This review covers a 72-residue minibinder against a YbjN domain-containing protein from Corynebacterium. Every structure and every binding outcome in this document is a computational prediction, not a laboratory measurement.

Target sequence: MAKENVVFERLDDQVRTGFVDQSIVFSISGNYLVASSQWRGEIPVARAADVLGLCHEWNLHQLMPSLRFHNRDAETLALTAVRSFRVAEGVSFNQVGAFVVTSIDAFMACWNNAAVQLPDYVSWDEEL

Starting binder sequence: PSTEEIADFIAKILEILAEDGGFSEEFFKKLEELLKEYDPDEDNYFFTSLKKEFLKGLKNKGGRLKRLRFVN

In silico complex, binder last:
Amino acid sequence: MAKENVVFERLDDQVRTGFVDQSIVFSISGNYLVASSQWRGEIPVARAADVLGLCHEWNLHQLMPSLRFHNRDAETLALTAVRSFRVAEGVSFNQVGAFVVTSIDAFMACWNNAAVQLPDYVSWDEEL
Amino acid sequence: PSTEEIADFIAKILEILAEDGGFSEEFFKKLEELLKEYDPDEDNYFFTSLKKEFLKGLKNKGGRLKRLRFVN
Repeated sequence: MAKENVVFERLDDQVRTGFVDQSIVFSISGNYLVASSQWRGEIPVARAADVLGLCHEWNLHQLMPSLRFHNRDAETLALTAVRSFRVAEGVSFNQVGAFVVTSIDAFMACWNNAAVQLPDYVSWDEEL
Repeated sequence: PSTEEIADFIAKILEILAEDGGFSEEFFKKLEELLKEYDPDEDNYFFTSLKKEFLKGLKNKGGRLKRLRFVN
């Protein structure tokens, strides 16, 4: 079911894709190759202090990605993770490949941690 | 390489990942083939090291990497 619906969208210098627990955008922005992910979990704004703590602890102890949050709407927060790679002096396809693979792996680790810390907001089935 | 070529390459990586359902030995084999098409003369120590570490992780965890489930 979910397997056969791999969807990516290409818009100029962006490639977007989605997994069961997150969305991911790869883009070339100025001199940077950027990977950005948004966790699927919808967190009530009342939990903002807990979300801030989660982001702080992750960013304190992990080299990448950088974890942050913002209002998804007036009532809910969204967690996002961002990673960038400077390409001002050029980039090889090997470097791009490594960036994509390591970014997806890092986002998986980041969102697995979020799911452990905020289990009430895991509203999807990760396993059969 | 141009921005367009980079975006095309990323899209092809995602297609391979979707076919294999995760980071597997088969995924990395296909990715290596893709890299040869795009840059046949490139020696890249970083990718070789990355592959070794990912495959070590599979062994240490007794199997394949956690499967990614794509959605719309």

The starting design was three helices followed by a C-terminal loop. Helix 1 lay across a greasy surface formed by the target's strands and one of its helices, with I6 and I10 reaching I28, V15, F26, V96 and V100. At its edge, D8 formed a salt bridge with the target's R10. F23, F27, F28, L50 and F54 gathered around the target's V101, some also reaching A98, T102, I104 or D105. L35 and Y38 met F93. The C-terminal loop ran beside a target strand, where R69 and V71 made backbone hydrogen bonds to V20 and G18, and L68 and F70 touched F19. Each mutant below was compared with the best design so far, called the template.

### Mutant 1: E42D, R69K, N72A

In the template, E42 sat against the target's N94. R69 paired backbone to backbone with V20, lay against that residue, and hydrogen-bonded to the backbone of D125. N72 had no steady partner.

When the three mutations were modeled together, the complex with the target was essentially unaffected, and the template stayed. D42 made only faint contact with S92 and N94, while K69 kept the backbone pairing but lost the D125 bond. The changes were conservative or at the margin, which probably explains the small effect.

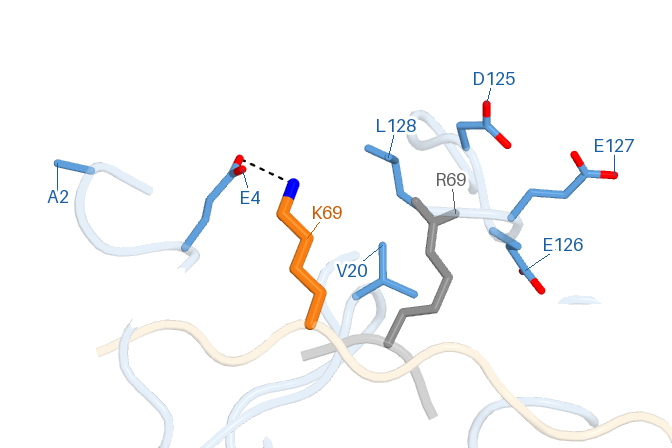
R69K in close-up, old side chain gray, new one orange and target residues blue, including V20 and D125. Only one of the repeated predictions is pictured each time, with dashes for its possible hydrogen bonds; the description keeps to bonds found in a majority of the models.

### Mutant 2: F27L, F70S

F27, on helix 2, rested against the target's V101. F70, in the C-terminal loop, covered V6 and F19.

With both mutations applied, contact with the target should weaken, so the template was kept. L27 had no steady contact, and S70 only grazed V6 and V7. Neighboring contacts also moved: D8 lost its salt bridge with R10, while L65 picked up F19 and M108. Both positions gave up aromatic bulk, a likely cause, though the pair cannot be separated.

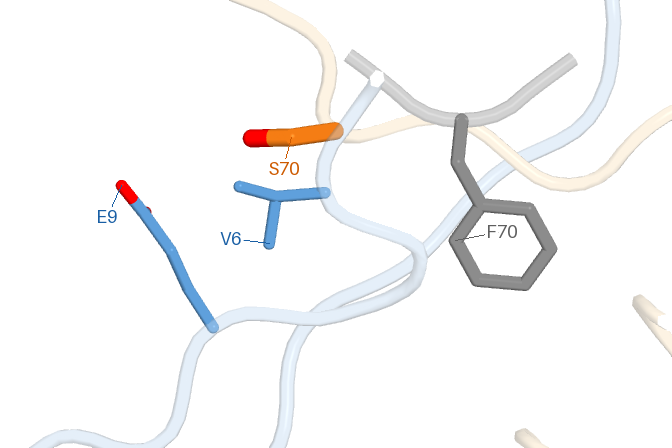
F70S in close-up, with the target's V6 and E9.

### Mutant 3: F46E, L50F, R67K

L50, on helix 3, nestled against the target's A98, V101 and T102. F46 on the same helix and R67 in the loop had no steady target contact.

Our model estimated that this combination boosted binding, and it became the new template. F50 touched the same three residues as L50 had, and E46 and K67 still touched nothing. A larger aromatic ring may have filled the A98–V101 surface better, but the contacts alone don't explain the gain, and the three mutations were never tested apart.

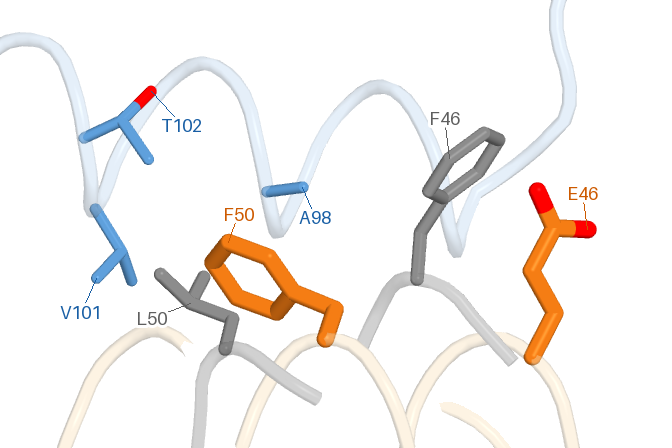
L50F and F46E in close-up, with the target's A98, V101 and T102.

### Mutant 4: T3Y, F54M

T3, near the start of helix 1, touched the target's D13 and I28. F54, on helix 3, lay against V101 and D105.

After these mutations, the predicted affinity for the target was lower, and the template stayed. Y3 kept I28, lost D13, and gained a side-chain hydrogen bond to the backbone of G30. M54 held on to both of its partners. Elsewhere, V71 lost F19. The contact changes were too modest to account for the drop with any certainty.

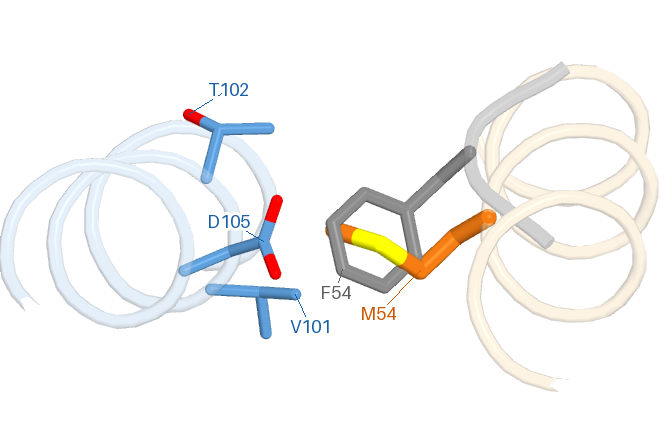
F54M in close-up, with the target's V101, T102 and D105.

### Mutant 5: A7Q, F70T

A7 touched the target's R10 from helix 1. In the current template, F70 covered V7, T17 and F19.

When A7Q and F70T were modeled together, the complex with the target was about as stable as before, and nothing was carried forward. Q7 used its side chain to hydrogen-bond to the backbone of D12 and D13, and also touched V15. T70 bonded through its side chain to the backbone of N5 and sat near V6 and V7. These polar contacts may have offset the lost aromatic surface, along with the lost backbone pairing between R69 and V20.

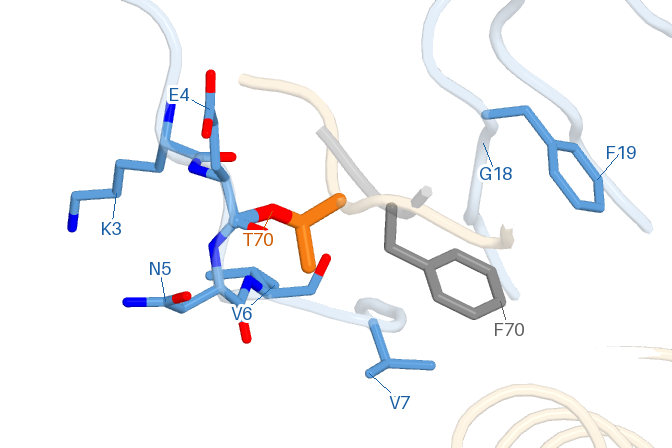
F70T in close-up, with target residues including N5, V7 and F19.

### Mutant 6: P1A, E42G

P1, at the binder's N-terminus, touched the target's V91 and F93. E42, in the loop between helices 2 and 3, made slight contact with N94.

With these mutations applied, contact with the target should persist largely unchanged, and the template remained. A1 kept F93 but not V91, and G42 touched nothing. Both side chains had contributed little surface, so trimming them probably cost little.

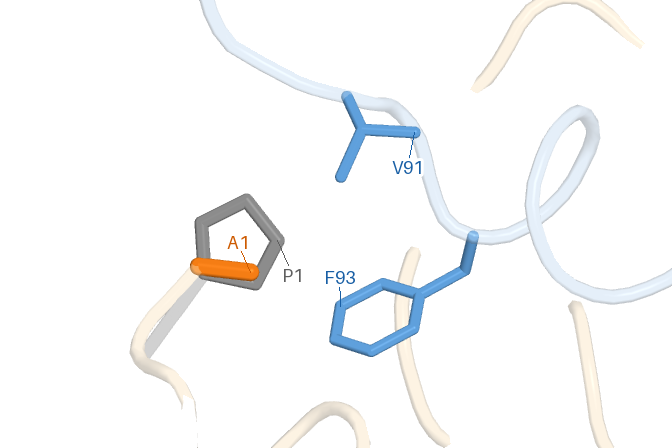
P1A in close-up, with the target's V91 and F93.

### Mutant 7: I6R, F28K

I6 sat in the middle of the helix 1 contact, against the target's I28 and V96. F28, on helix 2, lay against V101.

Our model estimated that the pair greatly diminished binding, so the template stayed. The binder shifted on the target. R6 still lay among I28, V91 and V96, while K28 had no steady contact, and the K61 salt bridge with D105 was gone. Placing positive charge where greasy side chains had met a greasy surface is the likely problem, although the result doesn't say which mutation did more harm.

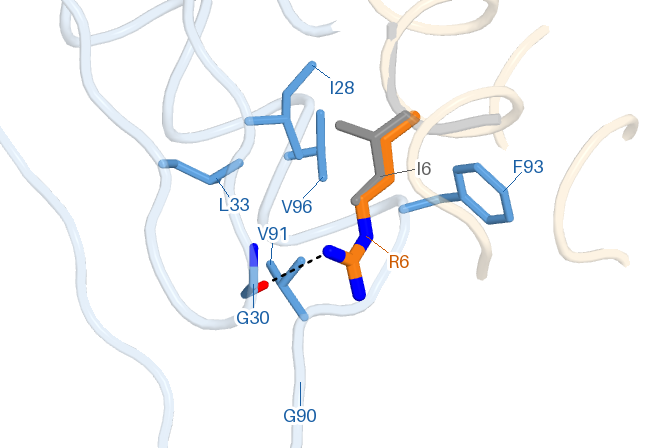
I6R in close-up, with target residues including I28, V91 and V96.

### Mutant 8: F23D, L68V

F23, in the loop between helices 1 and 2, reached the target's V101, I104 and D105. L68, in the C-terminal loop, touched F19 and M108.

After these mutations, the predicted affinity for the target was lower, and the template was retained. The pose moved. D23 touched nothing, V68 met only T17, and F27 and F28 both lost V101. An acid is poorly suited to a site lined by V101 and I104 and close to the acidic D105, which may have contributed; the smaller V68 may have too.

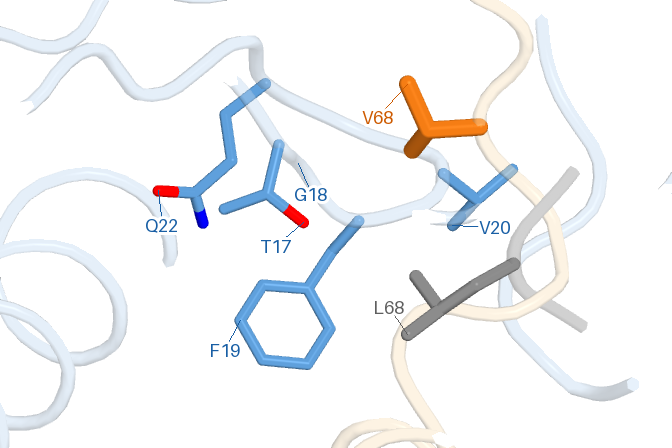
L68V in close-up, with target residues including T17, F19 and V20.

### Mutant 9: F9L, F28A

F9, on helix 1, touched the target's F93, V96 and G97. F28 again faced V101.

When F9L and F28A were modeled together, the complex with the target was destabilized, and the template stayed. L9 kept F93 and V96, whereas A28 lost its contact altogether, and I10 let go of V96. Less hydrophobic surface on two helices is a reasonable explanation, with the share of each mutation unresolved.

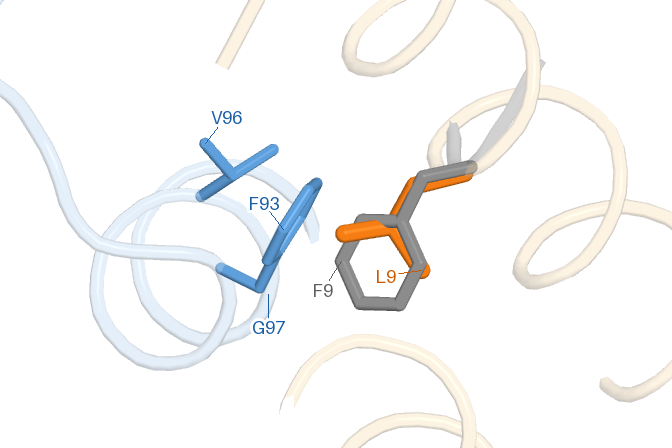
F9L in close-up, with the target's F93, V96 and G97.

### Mutant 10: P1E, L14Q, F23M

P1 touched the target's V91 and F93, L14 on helix 1 touched T17, and F23 reached V101, I104 and D105.

With all three mutations applied, contact with the target should weaken severely, and the template was kept. The binder moved to a different placement: E1 touched nothing, Q14 hydrogen-bonded through its side chain to the backbone of the target's F69, and M23 met the target's L52 and H56. Losing greasy contact at several points may have loosened the original placement, but three simultaneous changes leave the cause open.

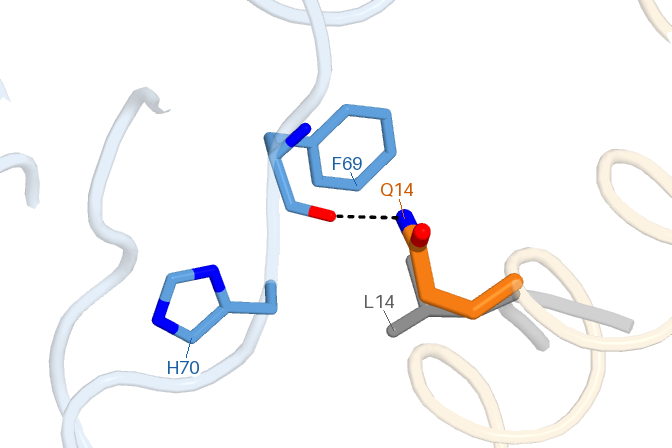
L14Q in close-up, with the target's F69 and H70.

### Mutant 11: I10W, F47V

I10 was buried against the target's V15, F26, V96 and V100. F47, on helix 3, sat against N94.

Our model estimated that these mutations diminished binding, and the template stayed. W10 touched everything I10 had, plus S27, I28 and L33. V47 reached N94, G97 and A98 and gained a backbone hydrogen bond to N94. Yet F28 lost V101, L35 lost N94 and F50 lost A98. The much larger tryptophan may have disturbed its surroundings; more contacts at one site did not mean a better predicted complex.

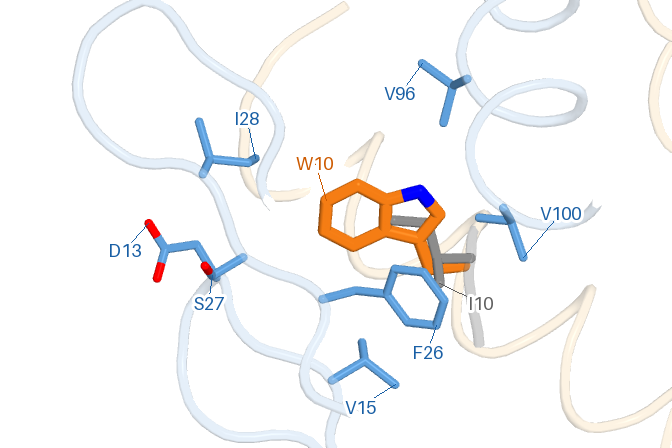
I10W in close-up, with target residues including V15, F26, V96 and V100.

### Mutant 12: F9L, Y38M, L65F

F9 touched the target's F93, V96 and G97, and Y38 on helix 2 touched F93 as well. L65, in the C-terminal loop, had no steady partner.

After these mutations, the predicted affinity for the target was about the same, and the template was unchanged. L9 kept F93 and V96, M38 kept F93, and F65 still touched nothing. E42 gained a hydrogen bond to S92. Leucine and methionine are both hydrophobic, which probably let them stand in against F93.

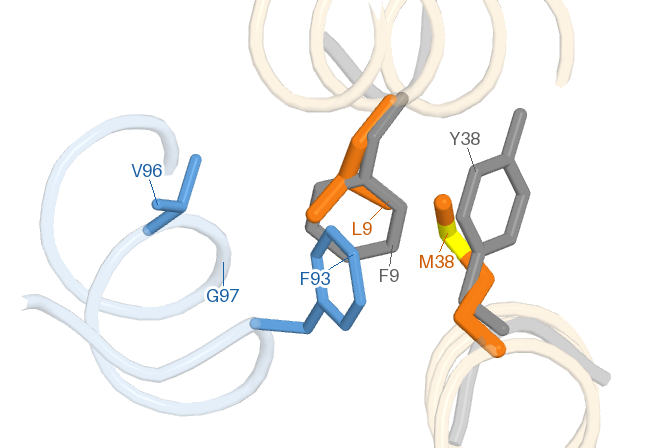
F9L and Y38M in close-up, with the target's F93, V96 and G97.

### Mutant 13: A7L, F9L, K66R

A7 touched the target's R10, and F9 touched F93, V96 and G97. K66, in the C-terminal loop, hydrogen-bonded to N112 and formed a salt bridge with E126.

When these mutations were modeled, the complex with the target was nearly unaffected, and the template stayed. L7 spread over R10, D13, Q14, V15 and I28, L9 kept F93 and V96, and R66 preserved both of K66's interactions, as its matching positive charge would allow. The wider reach of L7 brought no clear predicted gain.

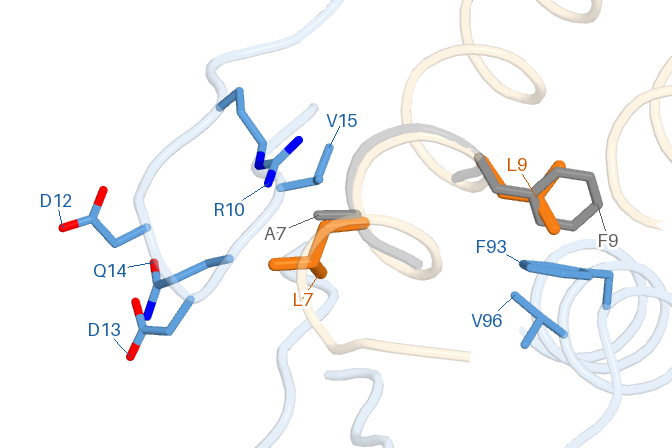
A7L and F9L in close-up, with target residues including R10, V15, F93 and V96.

### Mutant 14: Y38E, F54Y

Y38 touched the target's F93, and F54 touched V101 and D105.

With both mutations applied, contact with the target should persist at about the same strength, and nothing was carried forward. E38 stayed against F93, but Y54 made only light contact with D105. N44 and E46 gained backbone hydrogen bonds to N94, while F28 lost V101, F47 lost N94 and F50 lost A98. Those gains may have balanced the losses.

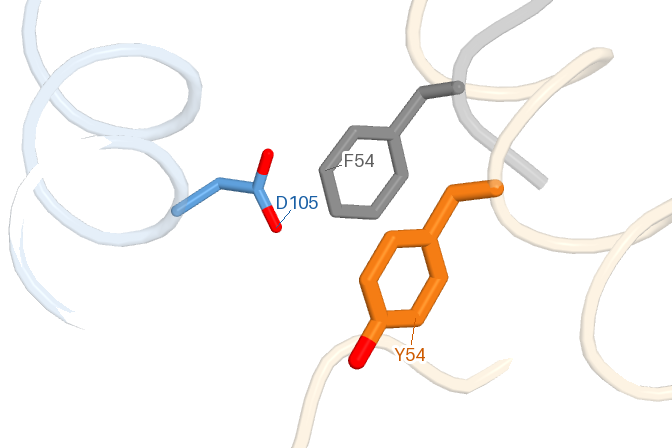
F54Y in close-up, with the target's D105.

### Mutant 15: F27Y, F50P

F27 lay against the target's V101. F50, part of the template since the third mutant, covered A98, V101 and T102 from helix 3.

Our model estimated that this pair diminished binding by a large margin, so the template stayed. The pose shifted, P50 touched nothing, and Y27 only skimmed V101. Proline fits poorly within a helix and also removed the aromatic ring, making it a plausible main cause, though F27Y was not tested alone.

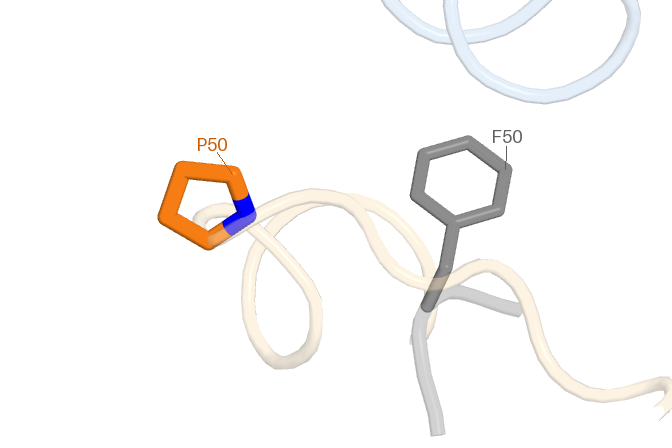
F50P in close-up, with no target residue near enough to be drawn.

### Mutant 16: E4Y, F9W

E4, on helix 1, made slight contact with the target's R10, and F9 touched F93, V96 and G97.

After these mutations, the predicted affinity for the target was lower, and the template was retained. Y4 settled against R10 with a backbone hydrogen bond, and W9 hydrogen-bonded through its side chain to the backbone of F93 while keeping V96. R69 lost its backbone pairing with V20. Tryptophan's extra size may have been hard to accommodate, but the local contacts looked favorable and don't settle the matter.

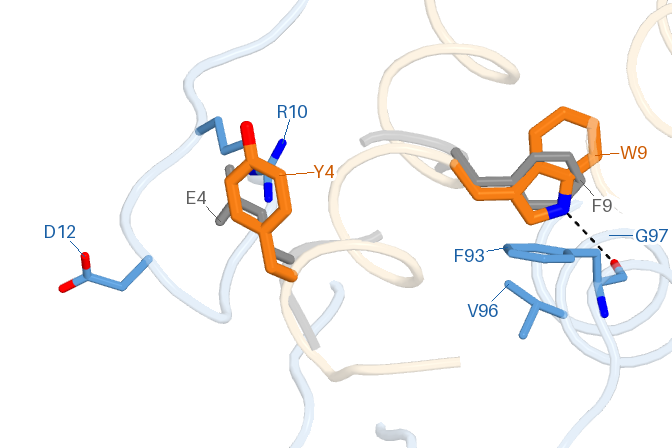
F9W and E4Y in close-up, with target residues including R10, F93 and V96.

### Mutant 17: F9L, L31N, F70T

F9 touched the target's F93, V96 and G97, L31 on helix 2 brushed V101, and F70 covered V7, T17 and F19.

When the three mutations were modeled together, the complex with the target was destabilized, and the template stayed. L9 kept F93 and V96, N31 touched nothing, and T70 hydrogen-bonded through its side chain to the backbone of the target's E4. F47 and F50 lost N94 and A98. F9L and F70T had each appeared in mutants with little net change, so polar N31 is a suspect, but the combined losses could equally be responsible.

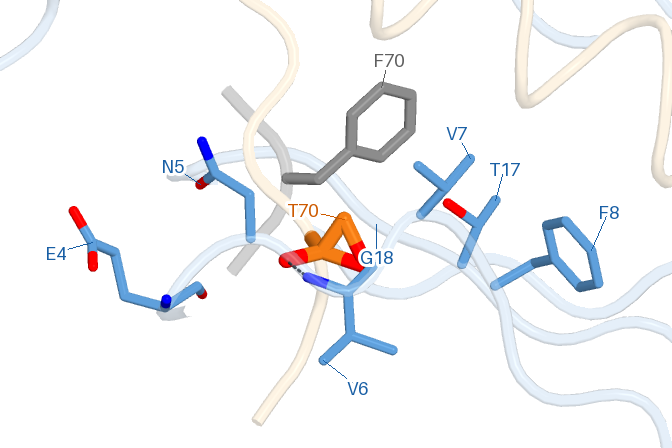
F70T in close-up, with target residues including E4, V7 and T17.

### Mutant 18: K66P, L68F

K66 held its hydrogen bond to the target's N112 and its salt bridge with E126. L68 touched F19 and M108.

With these mutations applied, contact with the target should strengthen, and the mutant was carried forward as the new template. P66 moved against F19 and M108, and F68 covered V7, T17 and F19. K59 and N60 gained backbone hydrogen bonds to D105, while the K66 interactions and the R69–V20 pairing were lost. Greater hydrophobic contact around F19 probably outweighed those losses, with credit shared between the two mutations.

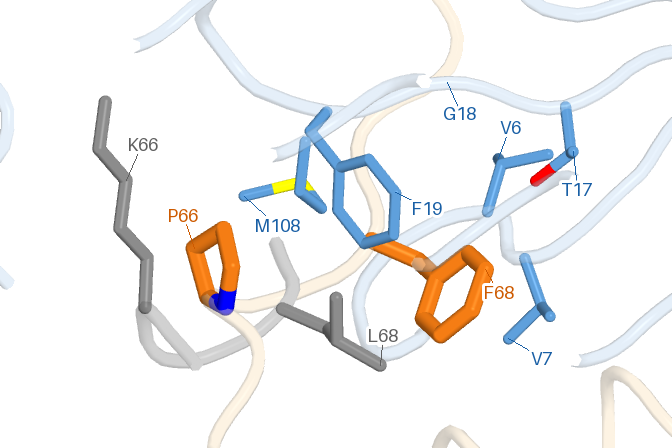
L68F and K66P in close-up, with target residues including V7, T17, F19 and M108.

### The final design

The last mutant was the best overall, and it was predicted to bind far better than the starting design. It carried F46E, L50F, K66P, R67K and L68F, and its interface was modeled with confidence.

Final binder sequence: PSTEEIADFIAKILEILAEDGGFSEEFFKKLEELLKEYDPDEDNYEFTSFKKEFLKGLKNKGGRLPKFRFVN

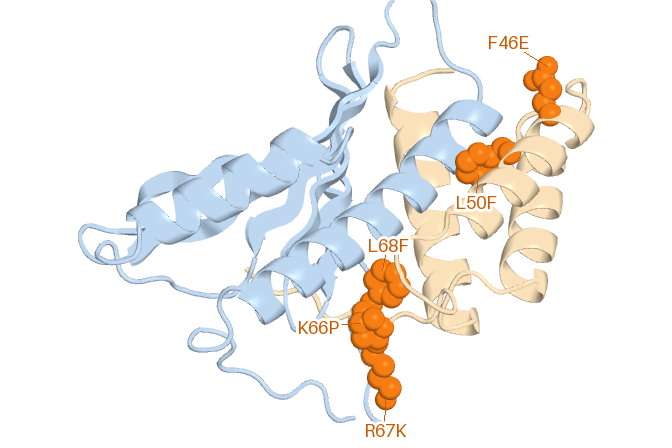
The whole final complex, target pale blue and binder pale orange, with side chains that differ from the start shown as orange spheres.

### What this target wants from a binder

The predictions favored a largely hydrophobic interface in three parts. On helix 1, I6 and I10 served the surface around I28, V15, F26, V96 and V100. Medium-sized aliphatic side chains looked best there: the mutants carrying arginine at 6 or tryptophan at 10 both ranked lower, each with a partner mutation. Position 9 seemed to need a hydrophobic side chain but not necessarily an aromatic one, since leucine appeared in two mutants that held level, as well as two that lost.

The second part surrounded the target's V101. Phenylalanine at 50 belonged to both improved designs, and proline there accompanied a large predicted loss. At 23, aspartate and methionine each came with a shifted pose and a poorer prediction, so phenylalanine is the safer choice. Changes at 27 and 28 also came only in weaker mutants, always with partners. F28 is the less certain case, because the final design had lost its V101 contact.

The third part was the C-terminal loop around F19, where phenylalanine at 68 and proline at 66 improved the prediction together. The salt bridge from K66 to E126 therefore appeared dispensable. Position 70 gave a mixed answer: threonine held level once and lost once, and serine lost.

Positions 1, 7, 38, 42 and 69 tolerated at least some substitutions, so they are reasonable places to adjust other properties. What the predictions advise against is charge in the greasy center, proline within helix 3, and tryptophan at 9 or 10 simply to collect more contacts. Because most mutations were tested in company, single-mutation versions of F50, P66 and F68 would be the most informative next comparisons.